The target is a phage protein, and the design was a 63-residue minibinder with two helices.

Target sequence: MVTKREVVEKRKKLVSLAKKKVSFNKGDKRVYSPKLCVVCGRPLSSLIINENKYIIIQAHTRYHINDLFIVDACSDITSCYRTLKKKGELEEDVDVKQYQARCEEEKGRLLK

Starting design: MLTIKELEILLEILEWALKQAQKNAKNNKDDDTSERDIEIQLQEIERKISIVRDLIKEKKEKQ

Here is the predicted structure of the unmutated complex.
């Protein structure tokens, strides 16, 4: 389970790690393997069976963290929200005070 | 070269991605990628996690 604010934070962490970014649009054939969004898990490419090629099915950004680590995420955060909601992984918003307390507690545990 | 802190952030992201990919394998057989594609995605994420964990261990041992 994850909140919308936590999704924003995951995407910010990804941006902060990346040295460069490359955008891909639907229909782009510059992909040779199945790709998923590291934030919401939705597929970003699909196999064209007749051509043994992959095609982009969702606009996404490829993040180059270094030479060894290249990861992808949906370009539009609302795509992440929809996917997580369909999977039952998106939490409803909570009261602001309660949310702030939870975020500080979670941040402390994750940063140790 | 990534710092230990940056590697730990990357590990967190990859572990989350693995959980999401595993849920895709269990919950959705219709509109998602084929079972072969799901397995390729899982193997790729697991490989990256393994590499990141090894790098963190190596850097901590040099401290």
């Amino acid at each position: 389970m994850v909140t919308k604010r936590e999704v924003v934070e995951k995407r910010k962490k990804l941006v902060s790690l990346a040295k460069k970014k490359v955008s891909f649009n639907k229909g782009d054939k510059r992909v040779y393997s199945p790709k998923l969004c590291v934030v919401c898990g939705r597929p970003l490419s699909s196999l064209i069976i007749n051509e043994n090629k992959y095609i982009i099915i969702q606009a996404h950004t490829r993040y180059h963290i270094n030479d060894l680590f290249i990861v992808d995420a949906c370009s539009d955060i609302t795509s992440c929200y929809r996917t997580l909601k369909k999977k039952g992984e998106l939490e409803e918003d909570v009261d602001v005070k309660q949310y702030q307390a939870r975020c500080e507690e979670e941040k402390g545990r994750l940063l140790k | 070269m990534l710092t230990i802190k940056e590697l730990e952030i990357l590990l967190e992201i990859l572990e989350w991605a693995l959980k999401q990919a595993q849920k895709n394998a269990k919950n959705n057989k219709d509109d998602d990628t084929s079972e072969r594609d799901i397995e390729i995605q899982l193997q790729e994420i697991e490989r990256k996690i393994s590499i990141v964990r090894d790098l963190i261990k190596e850097k901590k041992e040099k401290q």

The site combines a lysine-rich helix (K10, K13, L14, L17), hydrophobic strand residues (I65, F69), a long loop from P34 to P43, and a charged edge around K87 and E89. All structures and outcomes here were computed, so any effect on binding is a prediction, not a measurement. Each mutant was built on the best design so far, called the working design, and compared with it.

## Mutant 1: E6P, K48L

The binder's first helix met target L17 through E6, while K48, in the second, hydrogen-bonded to the backbone of target I70. The mutant matched the starting design in silico and was not kept. Proline only grazed L17 and leucine settled against F69, so new packing may have offset what was lost.

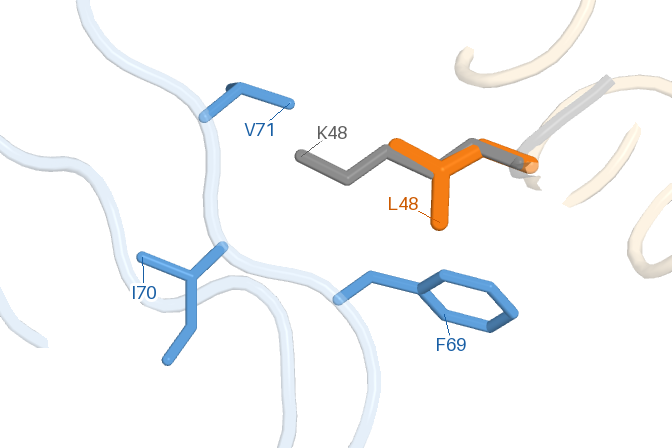
K48L beside target F69, I70 and V71, with the old side chain gray, the new one orange and target residues blue. In every panel, a dashed line is a polar contact in that particular model; some don't hold up in repeat predictions, and the text doesn't count them.

## Mutant 2: T33F

T33, in the binder's connecting loop, just brushed target P43. Phenylalanine made no real difference in silico and was dropped. Its ring reached target P34, K35, L36 and P43, a reminder that more contact need not mean a better design.

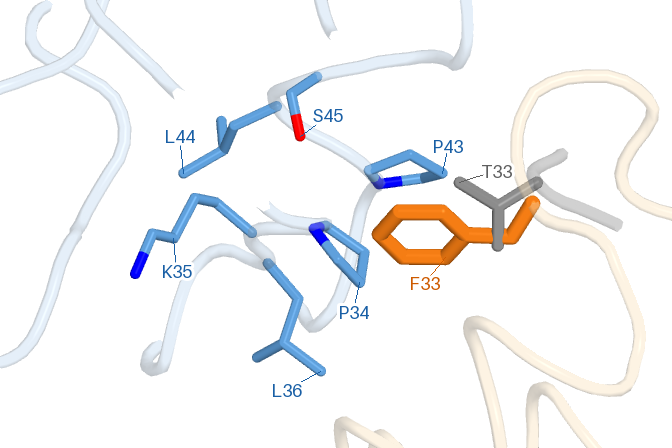
T33F with target P34, K35, L36 and P43.

## Mutant 3: Q20R, K23E

In the first helix, Q20 lay against target C40 and G41 and hydrogen-bonded to K87, while K23 formed a salt bridge with target E89. This pair outperformed the start in silico and became the working design. R20 took over the salt bridge and still touched C40. It may be the better-placed partner for E89, since the gain came despite E23 sitting near that like charge, but neither change was tested alone.

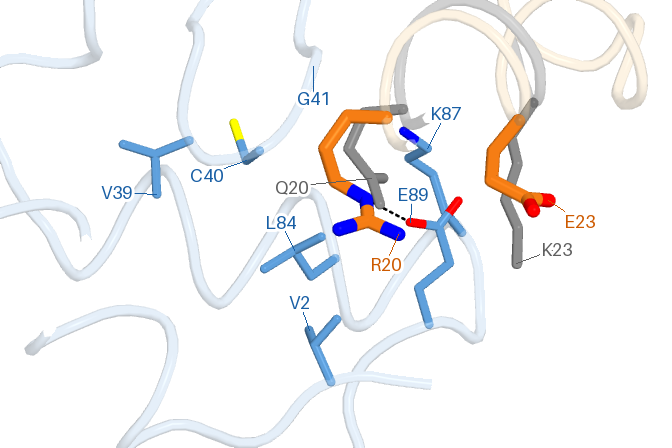
Q20R and K23E near target C40, K87 and E89.

## Mutant 4: I13E, A17K, N24L, D32S

Binder I13 rested on target K13, L14 and V38, and A17 on V38. N24 hydrogen-bonded to target K87 and the G41 backbone, and D32 skimmed S46. The mutant underperformed badly in silico and was discarded. No reliable bound arrangement emerged. Putting two charges against a hydrophobic patch is a plausible cause, though not an isolated one.

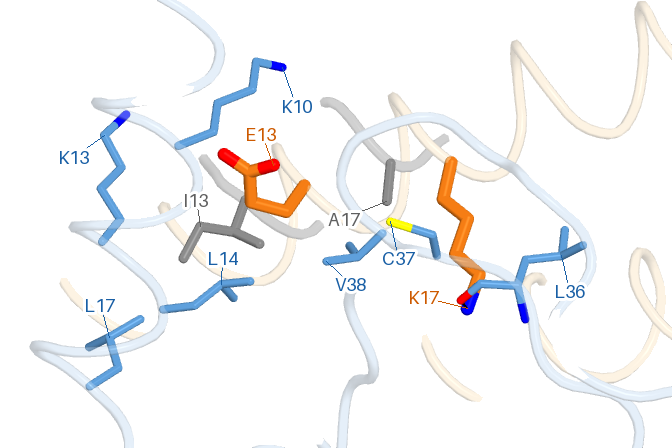
I13E and A17K with target K13, L14 and V38.

## Mutant 5: L14I, D32H

Both binder residues were peripheral, with L14 grazing target V71 and D32 grazing S46. In silico performance held level, and the working design stayed. Isoleucine and histidine remained just as marginal, which probably explains why.

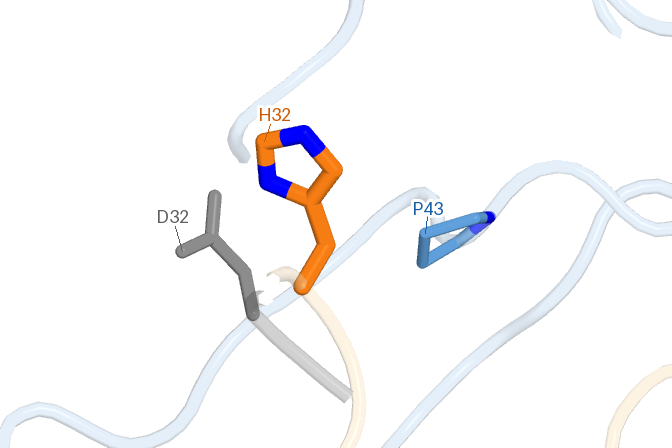
D32H near target P43.

## Mutant 6: I9V

I9, in the first helix, leaned on target K13 and L17. Valine performed about equally in silico and was not adopted. It reached both residues too, suggesting that the extra carbon was dispensable.

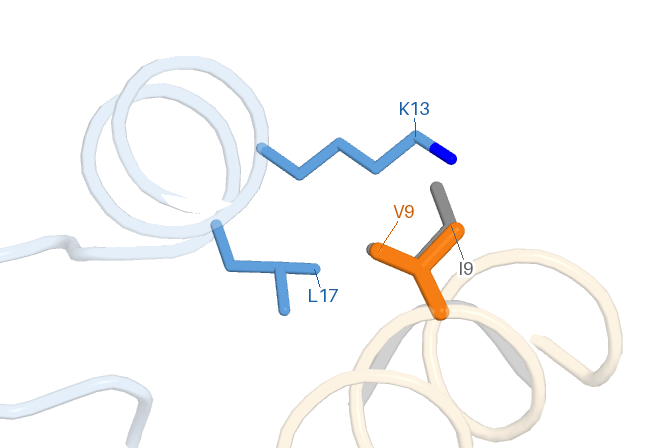
I9V with target K13 and L17.

## Mutant 7: L2Y, W16Y, E23Q, Q41N

Binder L2 touched target I65 and F69. W16 covered target V2, E6, K10 and V39, hydrogen-bonding to the V39 backbone, while E23 sat by E89 and Q41 against P34 and L36. The result was a tie in silico, so nothing carried forward. Y16 retained only K10, but Y2 added backbone hydrogen bonds to target L17 and N66. Q23 removed a like-charge pairing, and N41 kept the old contacts. Gains and losses may have cancelled.

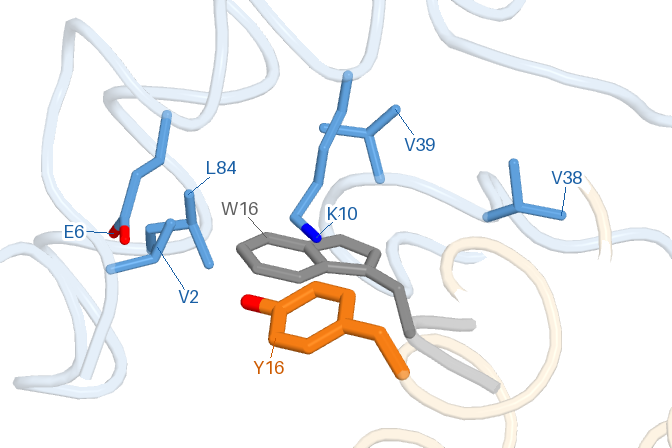
W16Y with target V2, E6, K10 and V39.

## Mutant 8: D32G

The binder's loop residue D32 had only a glancing contact with target S46. Glycine outperformed it in silico, giving a new working design. G32 made no consistent contact, so the interface does not explain the gain. Histidine had not helped here, so perhaps glycine's backbone freedom suited the loop.

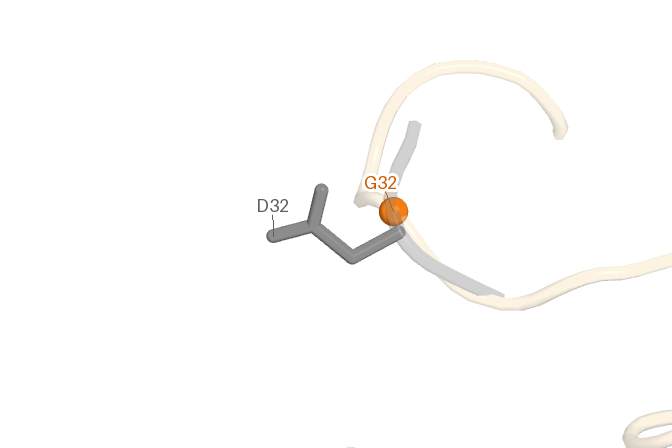
D32G, with no target residue close enough to be drawn.

## Mutant 9: E12M, I40F

E12, in the first helix, formed salt bridges with target K10 and K13, and I40, in the second, touched P34. In silico, the mutant underperformed by a wide margin and was set aside. Methionine still lay against both lysines but could not pair with their charges, a likely cost. F40, which touched target S33 and P34, may also have contributed.

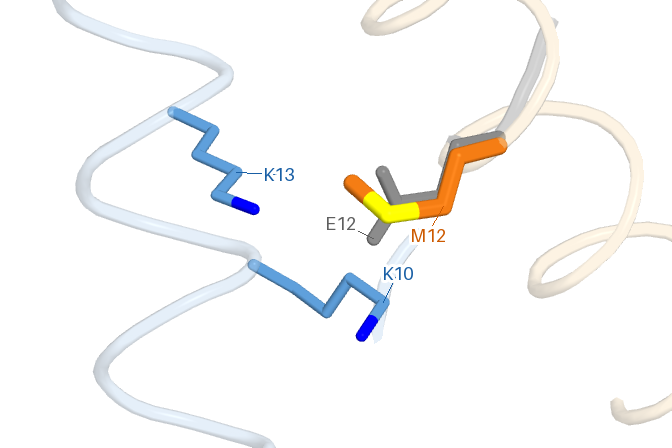
E12M with target K10 and K13.

## Mutant 10: L10I, D37Y

Binder L10 sat on target F69, and D37 touched P34 and hydrogen-bonded to Y54. The pair underperformed in silico and was not kept. I10 added target I65, while Y37 spread across the target loop and hydrogen-bonded to S45 and the K35 backbone. These richer contacts leave the decline unexplained, although the lost Y54 hydrogen bond or isoleucine's weaker helix preference could matter.

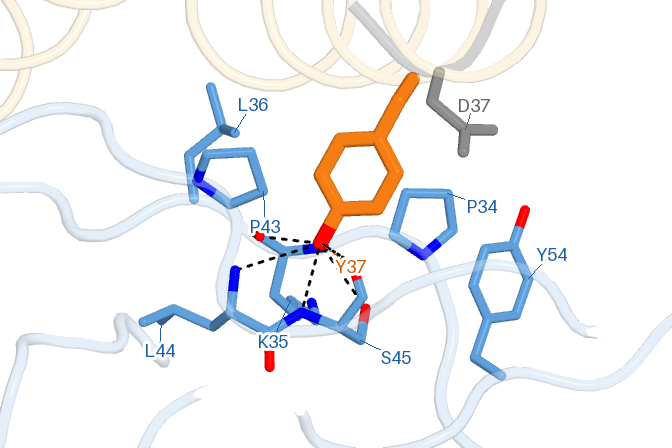
D37Y with target P34, K35, S45 and Y54.

## Mutant 11: A17M

The binder's small A17 fitted against target V38. Methionine underperformed in silico, so alanine stayed. The longer side chain reached target L36 as well, but binder E23 lost its packing against E89. Extra bulk may have nudged the helix out of place.

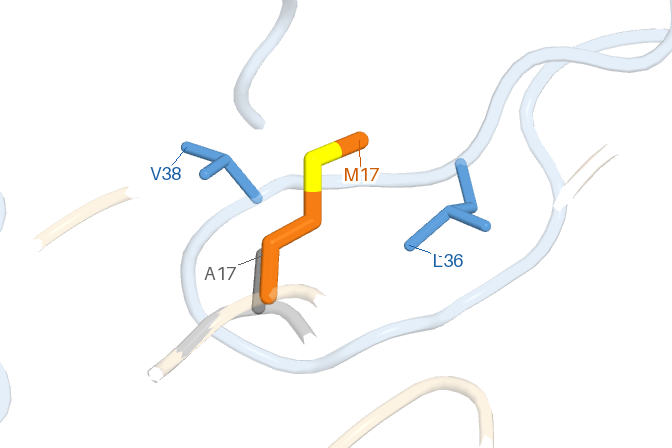
A17M with target L36 and V38.

## Mutant 12: E6I, L10I, E12W, Q41E

Binder E6 touched target L17, L10 touched F69, E12 paired with K10 and K13, and Q41 met P34 and L36. The combination heavily underperformed in silico and was dropped. I6 lost steady contact, while I10 added target I65 and E41 added K35. W12 covered target E9 and both lysines without salt bridges. As in mutant 9, losing those bridges is a reasonable suspect.

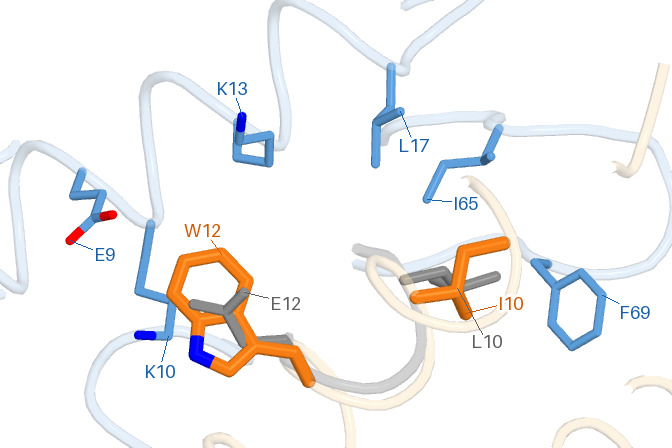
E12W and L10I with target E9, K10, K13, I65 and F69.

## Mutant 13: Q41M

Q41, in the second helix, lay over target P34 and L36. Methionine left in silico performance essentially unchanged and was not retained. It added target K35, but binder N24 lost its hydrogen bond to K87, possibly an even trade.

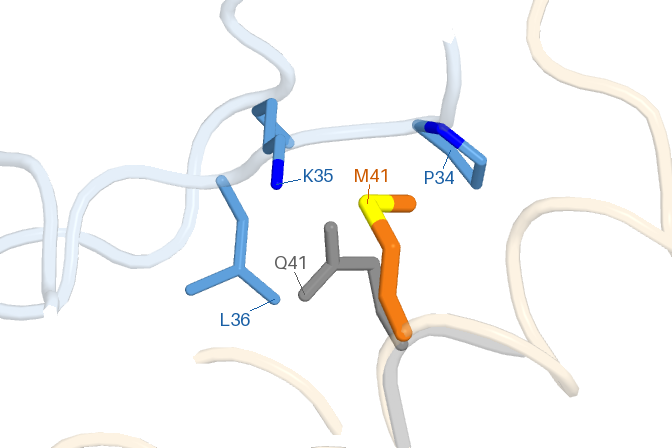
Q41M with target P34, K35 and L36.

## Mutant 14: L2F, L10I, I13Y, R20A

Binder L2 and L10 met target I65 and F69, respectively. I13 nestled against target K13, L14 and V38, and R20 paired with E89. This mutant underperformed severely in silico and was abandoned. No trustworthy placement on the target was found. Crowding at position 13 and the missing arginine are both plausible causes.

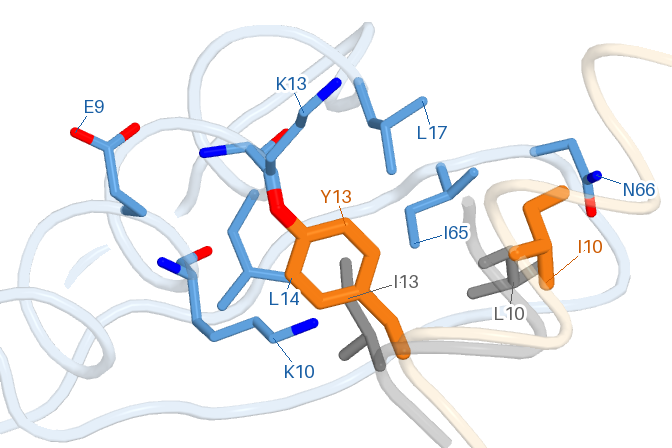
I13Y and L10I with target K13, L14, L17 and I65.

## Mutant 15: N24T, D30K, D31F, Q41M

Late in the first helix, N24 hydrogen-bonded to target K87 and the G41 backbone, D30 had no stable partner, and D31 grazed P43. Q41 touched target P34 and L36. Together the changes outperformed the working design in silico and were all carried forward. T24 kept both hydrogen bonds and added P43, K30 hydrogen-bonded to target K86, and F31 lay against P43, T83, K86 and K87. M41 again added K35. Since Q41M alone had been neutral, the gain probably involved the other changes, which widened the interface and removed two acidic residues.

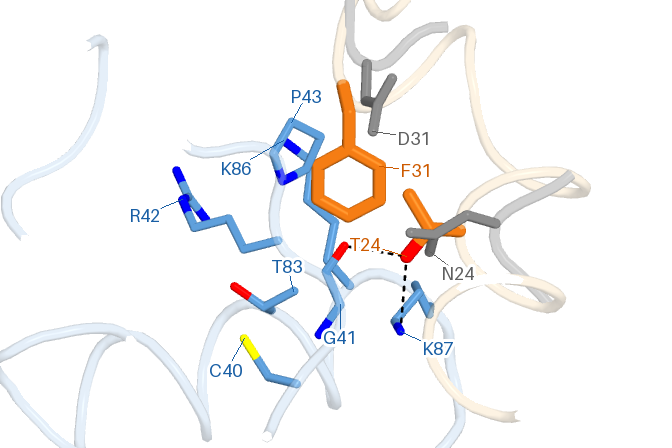
N24T and D31F with target G41, P43, T83, K86 and K87.

## Mutant 16: A17L, T33V, M41G, L55A

Binder A17 met target V38, T33 skimmed P43, M41 covered P34 through L36, and L55 rested on F69. A large underperformance in silico left the working design in place. L17 still touched V38 and V33 packed against P43, but G41 and A55 lost steady contact with the target. Stripping two hydrophobic side chains while enlarging position 17 probably spoiled the fit.

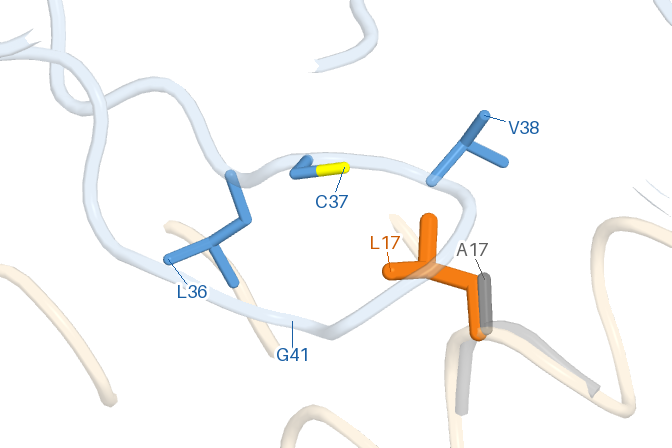
A17L with target L36 and V38.

## What the target wants

The best design was mutant 15, which far outperformed the start in silico. It carried Q20R, K23E, N24T, D30K, D31F, D32G and Q41M.

Final design: MLTIKELEILLEILEWALKRAQETAKNNKKFGTSERDIEIMLQEIERKISIVRDLIKEKKEKQ

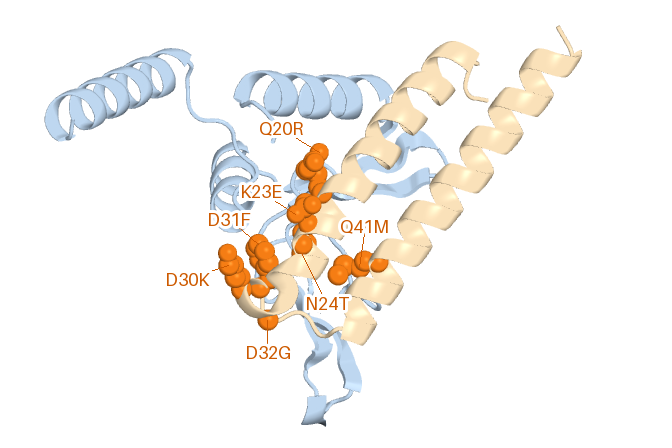
The final complex, with the target pale blue, the binder pale orange and side chains that differ from the start as orange spheres.

The predictions favor a hydrophobic center with well-placed charges around it. On the binder, that means I13 against target L14 and V38, a small A17 beside V38, and aliphatic residues at 10, 51, 52 and 55 around target F69. E12 complements target K10 and K13, and R20 complements E89. The favored design also has a small hydrogen-bonding residue at 24, lysine at 30 and an aromatic ring at 31 along the target's P43 and K86–K87 edge, with glycine at loop position 32.

They argue against bulk at binder position 17. More tentatively, because these changes came in groups, they disfavor charged or aromatic residues at 13, hydrophobic replacements for E12, isoleucine at 10, and trimming 41 and 55. Added contacts alone were a poor guide to predicted binding.